Designing a minibinder against thymidylate kinase

The target is thymidylate kinase from Carboxydocella.

Target sequence: MRTGKFIVFEGPDGAGKSTVLQEITSKLQQTGVSYLTTREPGGTREGQLLRELLLRTDYEWCGEAEAFLYCADRVQHVRRLILPALAEGKIVLSDRYYYSTLAYQGYGRGWNLTFLRQINQMATLGVEPDLVFLFDIEPELGLSRVKKNRQGQAPDRLEQEELAFHQRVRQGYLELAREQNWEIIDGSRDLAEVVDSVWQILQQRMRENENI

Starting binder sequence: MKSAAERLAEVVREAFRYLRENPGLSEDESVEAIYDMLRERVPELSEEEADLYARLMVRLEALSR

All structures and binding effects described here are computed predictions, and none has been measured.

As for Ala5Ile with Glu49Gln, the binder ends up with far worse predicted binding than its parent, the starting design. In the parent, Ala5 in helix 1 rests against target Leu49, while Glu49 in helix 3 forms a hydrogen bond with target Gln76 and a salt bridge with target Arg80. Isoleucine adds bulk and glutamine removes the charge, so either replacement could explain why the mutant has no reliable placement on the target.

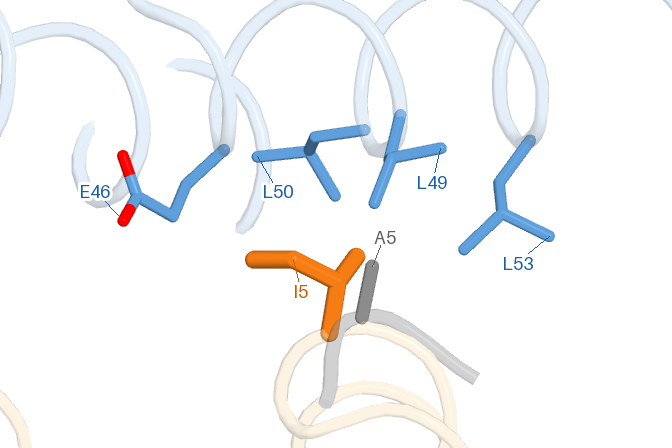
Ala5Ile near target Glu46, Leu49, Leu50 and Leu53, with the old side chain gray, the new one orange and target residues blue. Only one of the repeated predictions is pictured each time, with dashes for its possible hydrogen bonds; the discussion ignores those that don't recur across predictions.

With Ala5Gly and Glu44Lys, the binder is expected to bind much less tightly. No dependable complex emerges. Glycine removes the methyl group that meets target Leu49 and tends to loosen helices. Binder Glu44, in a loop, only grazes target Arg80, but a lysine there might repel that arginine.

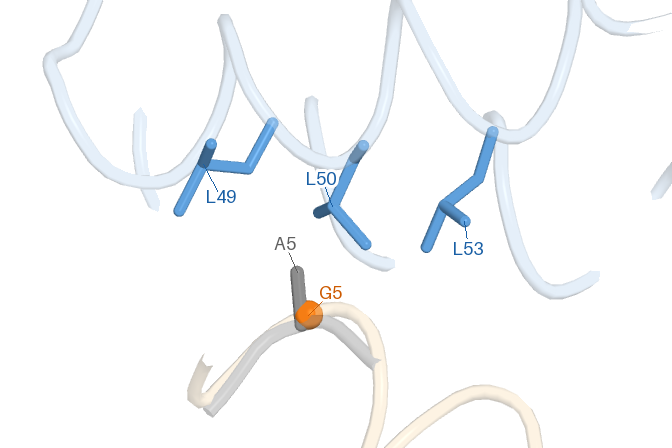
Ala5Gly overlaid on the parent's pose, with target Leu49, Leu50 and Leu53.

With Ala5Pro, Glu49Arg and Arg59Pro, the binder may well bind the target far less avidly, and its predicted position becomes uncertain. Both prolines fall in helices, which they could distort, one beside target Leu49 and the other at the fringe of target Phe115 and Met122. Glu49Arg also gives target Arg80 a like charge in place of its salt-bridge partner.

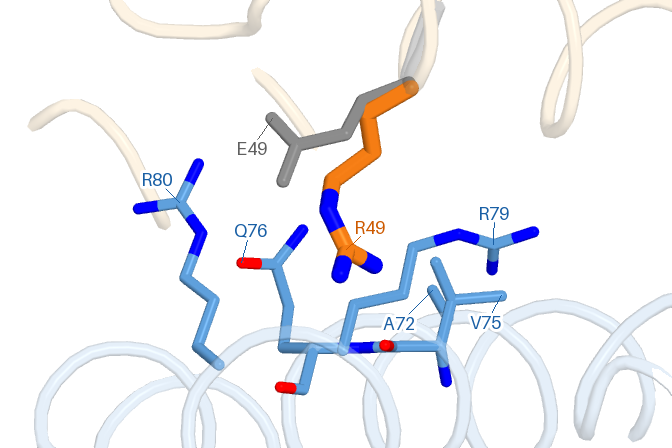
Glu49Arg overlaid on the parent's pose, with target Gln76, Arg79 and Arg80.

Arg55Gln with Met57Ser is a large predicted loss for binding. In the parent's helix 3, Arg55 merely brushes target Met122, whereas Met57 lies against target Phe68. A small, polar serine would cover that ring poorly, making it the likelier cause, although the mutant yields no trustworthy complex in which to check this.

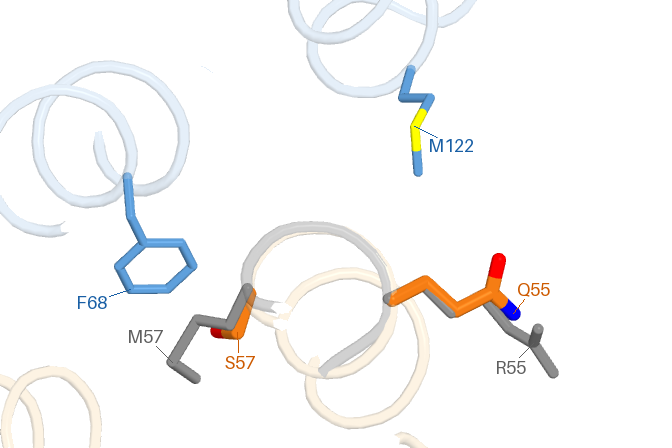
Met57Ser and Arg55Gln overlaid on the parent's pose, with target Phe68 and Met122.

The binder is next modified through Ala4Val, Tyr53Phe and Arg59Phe, and its computed affinity falls sharply. Binder Ala4 has no lasting contact and Arg59 only marginal ones. Binder Tyr53, however, nestles among target Phe68, Ala72 and Val75 and hydrogen-bonds to Gln76 and the Ala72 backbone. Phenylalanine keeps the ring but lacks the hydroxyl for those bonds. That may be why no settled pose is found, though the other replacements could contribute.

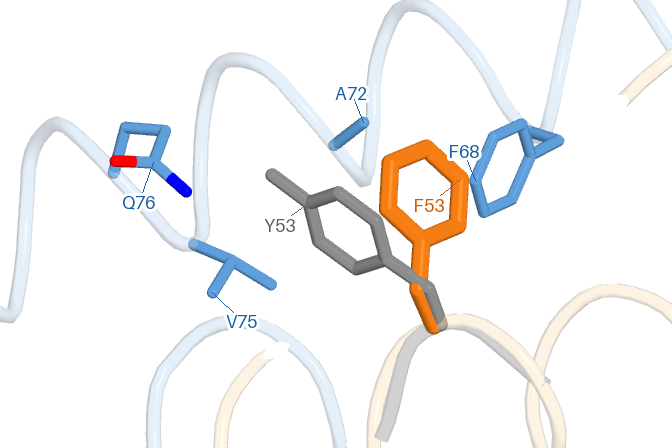
Tyr53Phe overlaid on the parent's pose, with target Phe68, Ala72, Val75 and Gln76.

Predicted binding after Leu56His and Met57Val is far worse than the parent's. Binder Leu56 sits against a hydrophobic patch of target Phe68, Ile119 and Met122, which probably suits the more polar histidine badly. Valine is shorter than methionine and may not reach target Phe68. The mutant cannot be placed with confidence, and the starting design remains the parent.

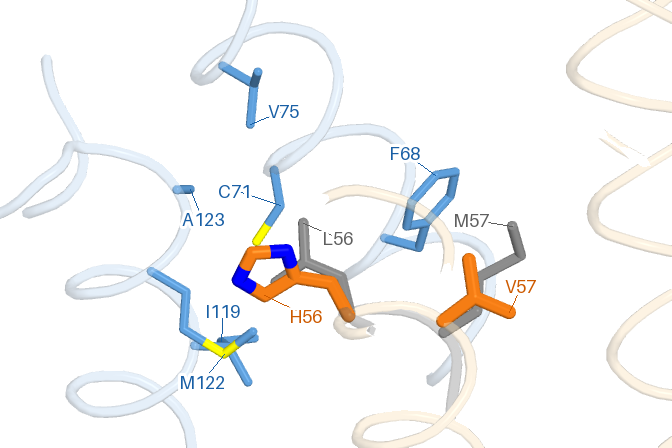
Leu56His and Met57Val overlaid on the parent's pose, with target Phe68, Cys71, Ile119 and Met122.

As for Glu27Arg with Leu63Ile, the binder ends up with better predicted binding. Its position 27, in helix 2, has no steady contact before or after, and Ile63 meets target Phe115 as leucine does. Elsewhere, binder Arg13 gains contact with target Tyr59 and binder Arg59 hydrogen-bonds to target Gln118, while binder Val12 loses target Ala65. Contacts at the replaced positions do not explain the gain. This mutant becomes the parent.

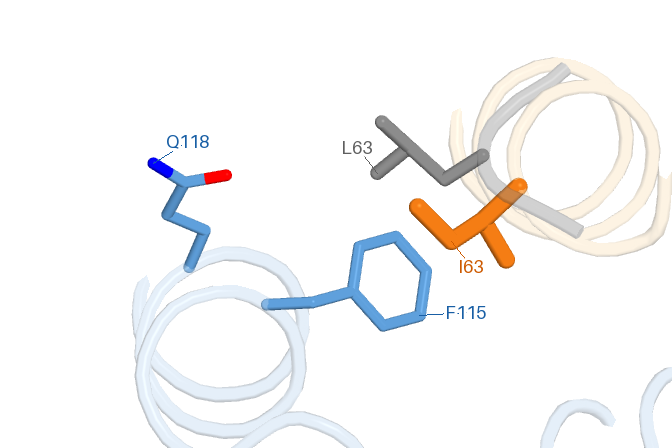
Leu63Ile with target Phe115 and Gln118.

With Glu48Ile and Arg59Tyr, the binder is expected to bind far less tightly. The parent's Arg59 hydrogen-bonds to target Gln118 and leans on Met122, a combination that a rigid aromatic ring may not reproduce. Binder Glu48 hardly reaches target Arg79, but isoleucine would forfeit any charge attraction there. Neither idea can be checked, as the mutant's pose is unresolved.

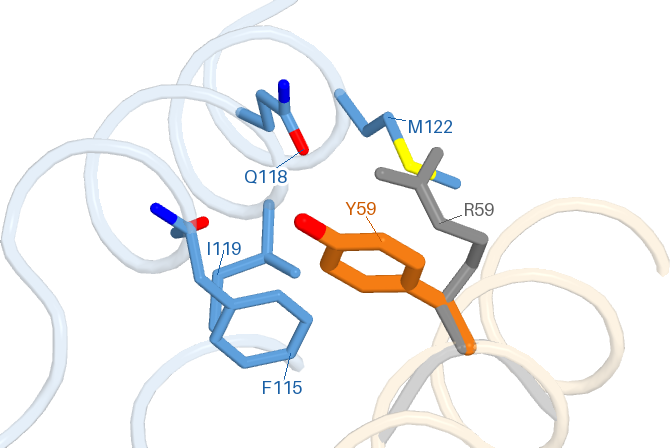
Arg59Tyr overlaid on the parent's pose, with target Phe115, Gln118, Ile119 and Met122.

With Arg13Leu and Ile63Met, the prediction is that the binder may well bind more avidly. Its Leu13 keeps the contacts with target Tyr59 and Trp61, offering these rings a wholly nonpolar partner. Its Met63 retains target Phe115 and also reaches Trp111, and binder Val12 regains target Ala65. Better hydrophobic packing at either site could account for the gain, and both replacements pass into the new parent.

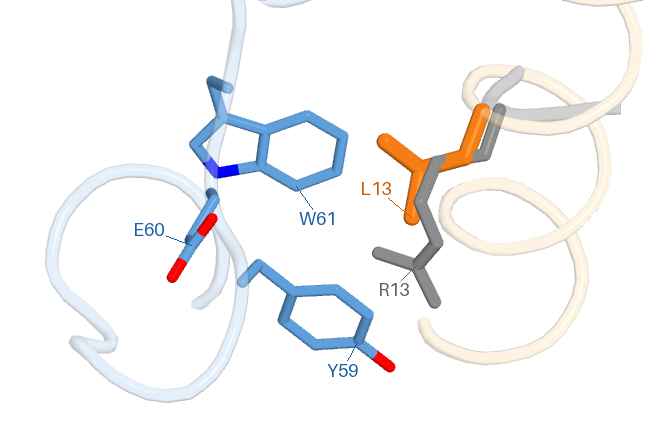
Arg13Leu with target Tyr59, Glu60 and Trp61.

The combination of Leu13Lys, Phe16Arg and Arg59Phe is a heavy loss for modelled binding, leaving no well-defined complex. Phe16Arg puts a charge where the binder's ring covers target Glu64, Ala65 and Phe68, and Phe59 cannot keep the side-chain hydrogen bond to target Gln118. Lysine at binder position 13 seems less suspect, since earlier parents tolerate arginine there.

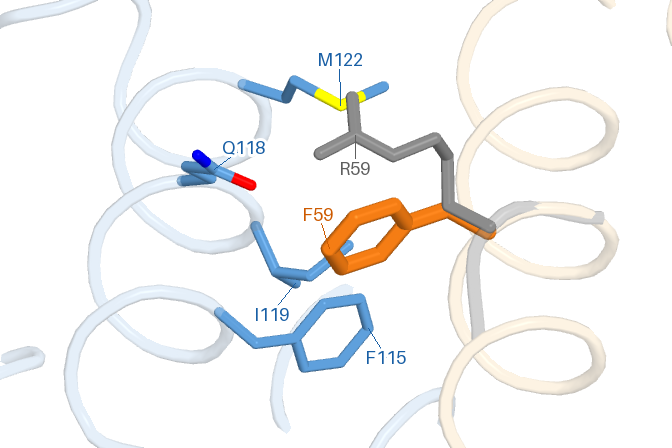
Arg59Phe overlaid on the parent's pose, with target Phe115, Gln118, Ile119 and Met122.

When the binder is modified through Leu13Arg, Leu45His and Leu56His, its predicted affinity falls steeply. Arg13 simply restores the starting residue, and the binder's loop residue Leu45 only skims target Gln76. Suspicion therefore falls again on histidine facing target Phe68, Ile119 and Met122. Both mutants carrying Leu56His lack a credible pose, though neither tests it alone.

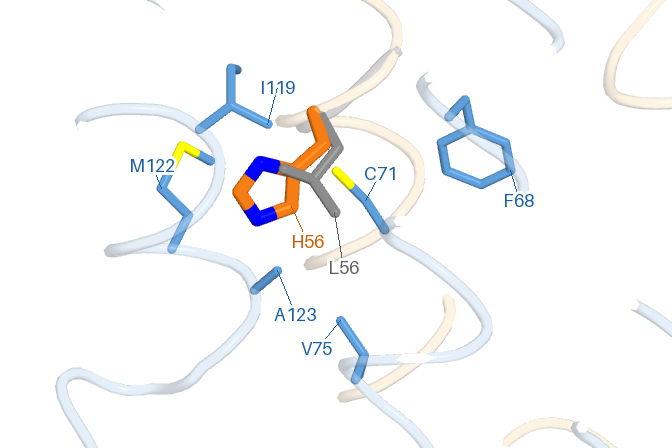
Leu56His overlaid on the parent's pose, with target Phe68, Cys71, Ile119 and Met122.

Computed binding after Val12Leu and Leu60Ile is worse than the parent's. Binder Leu12 keeps target Ala65 and Phe68 and adds Leu69, while binder Ile60 trades target Ala67 for Glu64. Along helix 1, binder Ala5 and Leu8 gain target Leu50 and Phe68 respectively, but binder Ala9 loses target Leu53 and Tyr59, and binder Phe16 loses target Phe68. The larger residue at position 12 may be nudging this helix out of its fit. Neither replacement is kept.

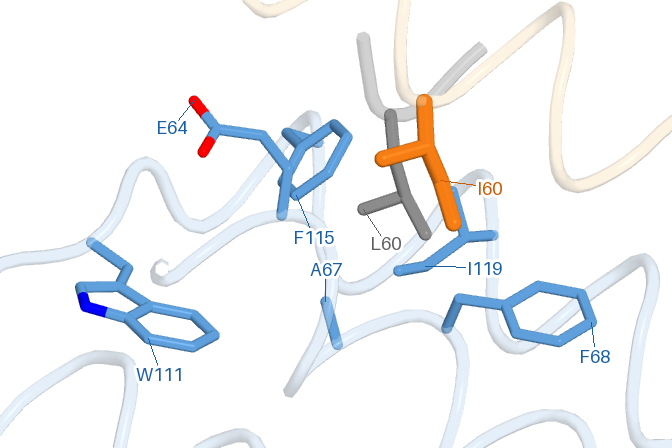
Leu60Ile with target Glu64, Ala67, Phe68, Phe115 and Ile119.

As for Ala5Met with Leu56Asn, the binder ends up binding far worse in the prediction, and it adopts a different pose. Its position 5 loses target Leu49 and finds no stable partner. Its Asn56 leaves target Phe68, Ile119 and Met122 for Ala87, hydrogen-bonding to that residue's backbone. As with histidine, a polar side chain at position 56 plausibly fails to hold the hydrophobic patch, though bulk at position 5 may also matter.

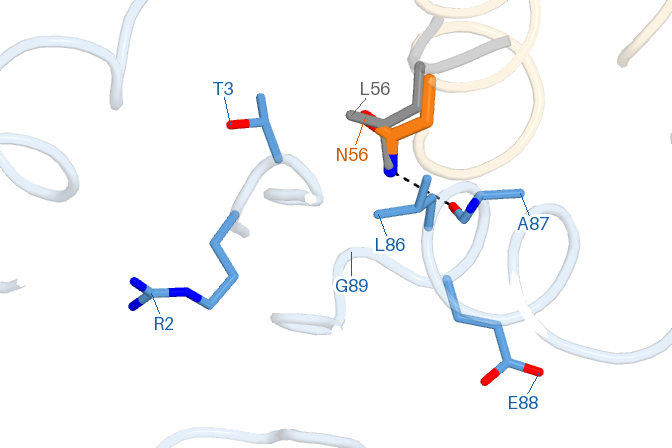
Leu56Asn with the parent overlaid on the mutant's pose, near target Leu86, Ala87 and Glu88.

With Tyr18Phe, Leu60Ile and Met63Leu, the binder is expected to bind more tightly. Its position 18, in helix 1, makes no consistent contact in either form. Binder Ile60 now adds target Glu64 while keeping Ala67, Phe68, Phe115 and Ile119, and binder Leu63 keeps target Phe115 but exchanges Trp111 for Gln118. Binder Leu52 loses target Met122, and binder Arg59 loses its hydrogen bond to target Gln118. These mixed changes single out no cause, but the result suggests that the earlier setback with Leu60Ile owes something to Val12Leu. All three replacements are carried forward.

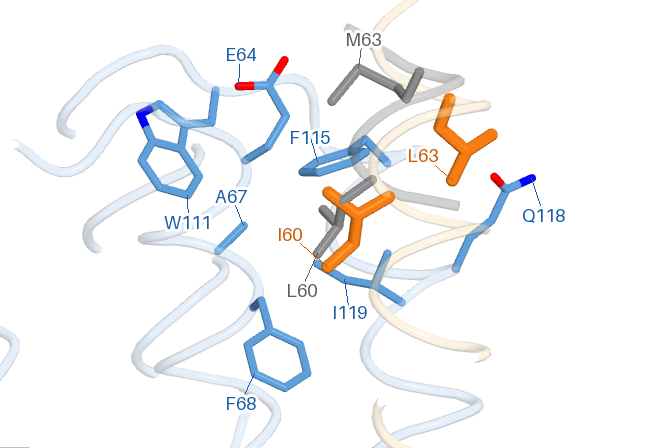
Leu60Ile and Met63Leu with target Glu64, Ala67, Phe68, Trp111, Phe115 and Gln118.

Together, Tyr53Glu, Met57Glu and Ile60Arg are a large predicted loss for binding. In the parent, each of these helix 3 residues touches target Phe68. Burying charges against that nonpolar surface would be costly, and the tyrosine hydroxyl is lost too, which probably explains the absence of a convincing complex. The parent stays.

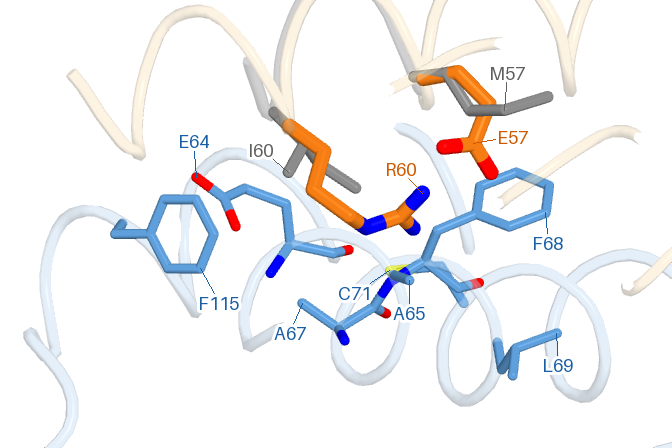
Ile60Arg and Met57Glu overlaid on the parent's pose, with target Glu64, Ala67, Phe68 and Phe115.

The best design carries Arg13Leu, Tyr18Phe, Glu27Arg and Leu60Ile, with position 63 back at leucine. It is predicted to bind far better than the starting design, through a confidently modelled interface.

Final binder sequence: MKSAAERLAEVVLEAFRFLRENPGLSRDESVEAIYDMLRERVPELSEEEADLYARLMVRIEALSR

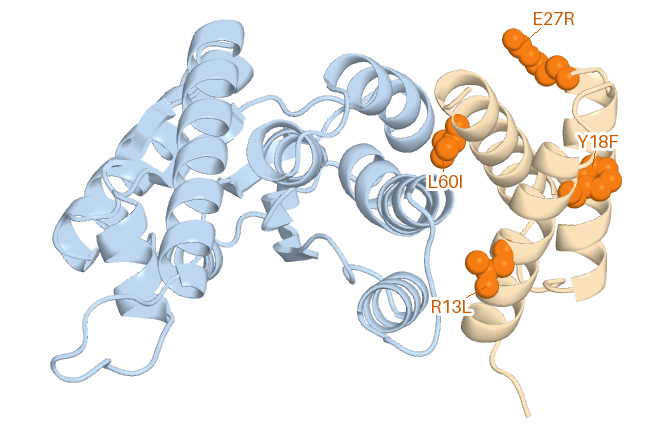
The final complex, with the target pale blue, the binder pale orange and side chains that differ from the start as orange spheres.

The predictions favor a binder that surrounds target Phe68 with hydrophobic side chains: Val12 and Phe16 from helix 1, and Tyr53, Leu56, Met57 and Ile60 from helix 3. Around this core, they favor small alanines at binder positions 5 and 9 near target Leu49 and Leu53, leucine at position 13 against target Trp61, and a nonpolar side chain at position 63 against target Phe115. The favored polar anchors are the binder's Tyr53 hydroxyl, directed at target Gln76 and the Ala72 backbone, and its Glu49, paired with target Gln76 and Arg80. The best design also has a salt bridge from Glu6 to target Arg56 and keeps Arg59 over target Met122.

The predictions argue against new polar or charged residues in the core, prolines in the helices, aromatic rings at binder position 59, extra bulk at positions 5 and 12, and loss of the acid at 49 or the hydroxyl at 53. Because every mutant combines replacements, each of these preferences is an inference from changes made together.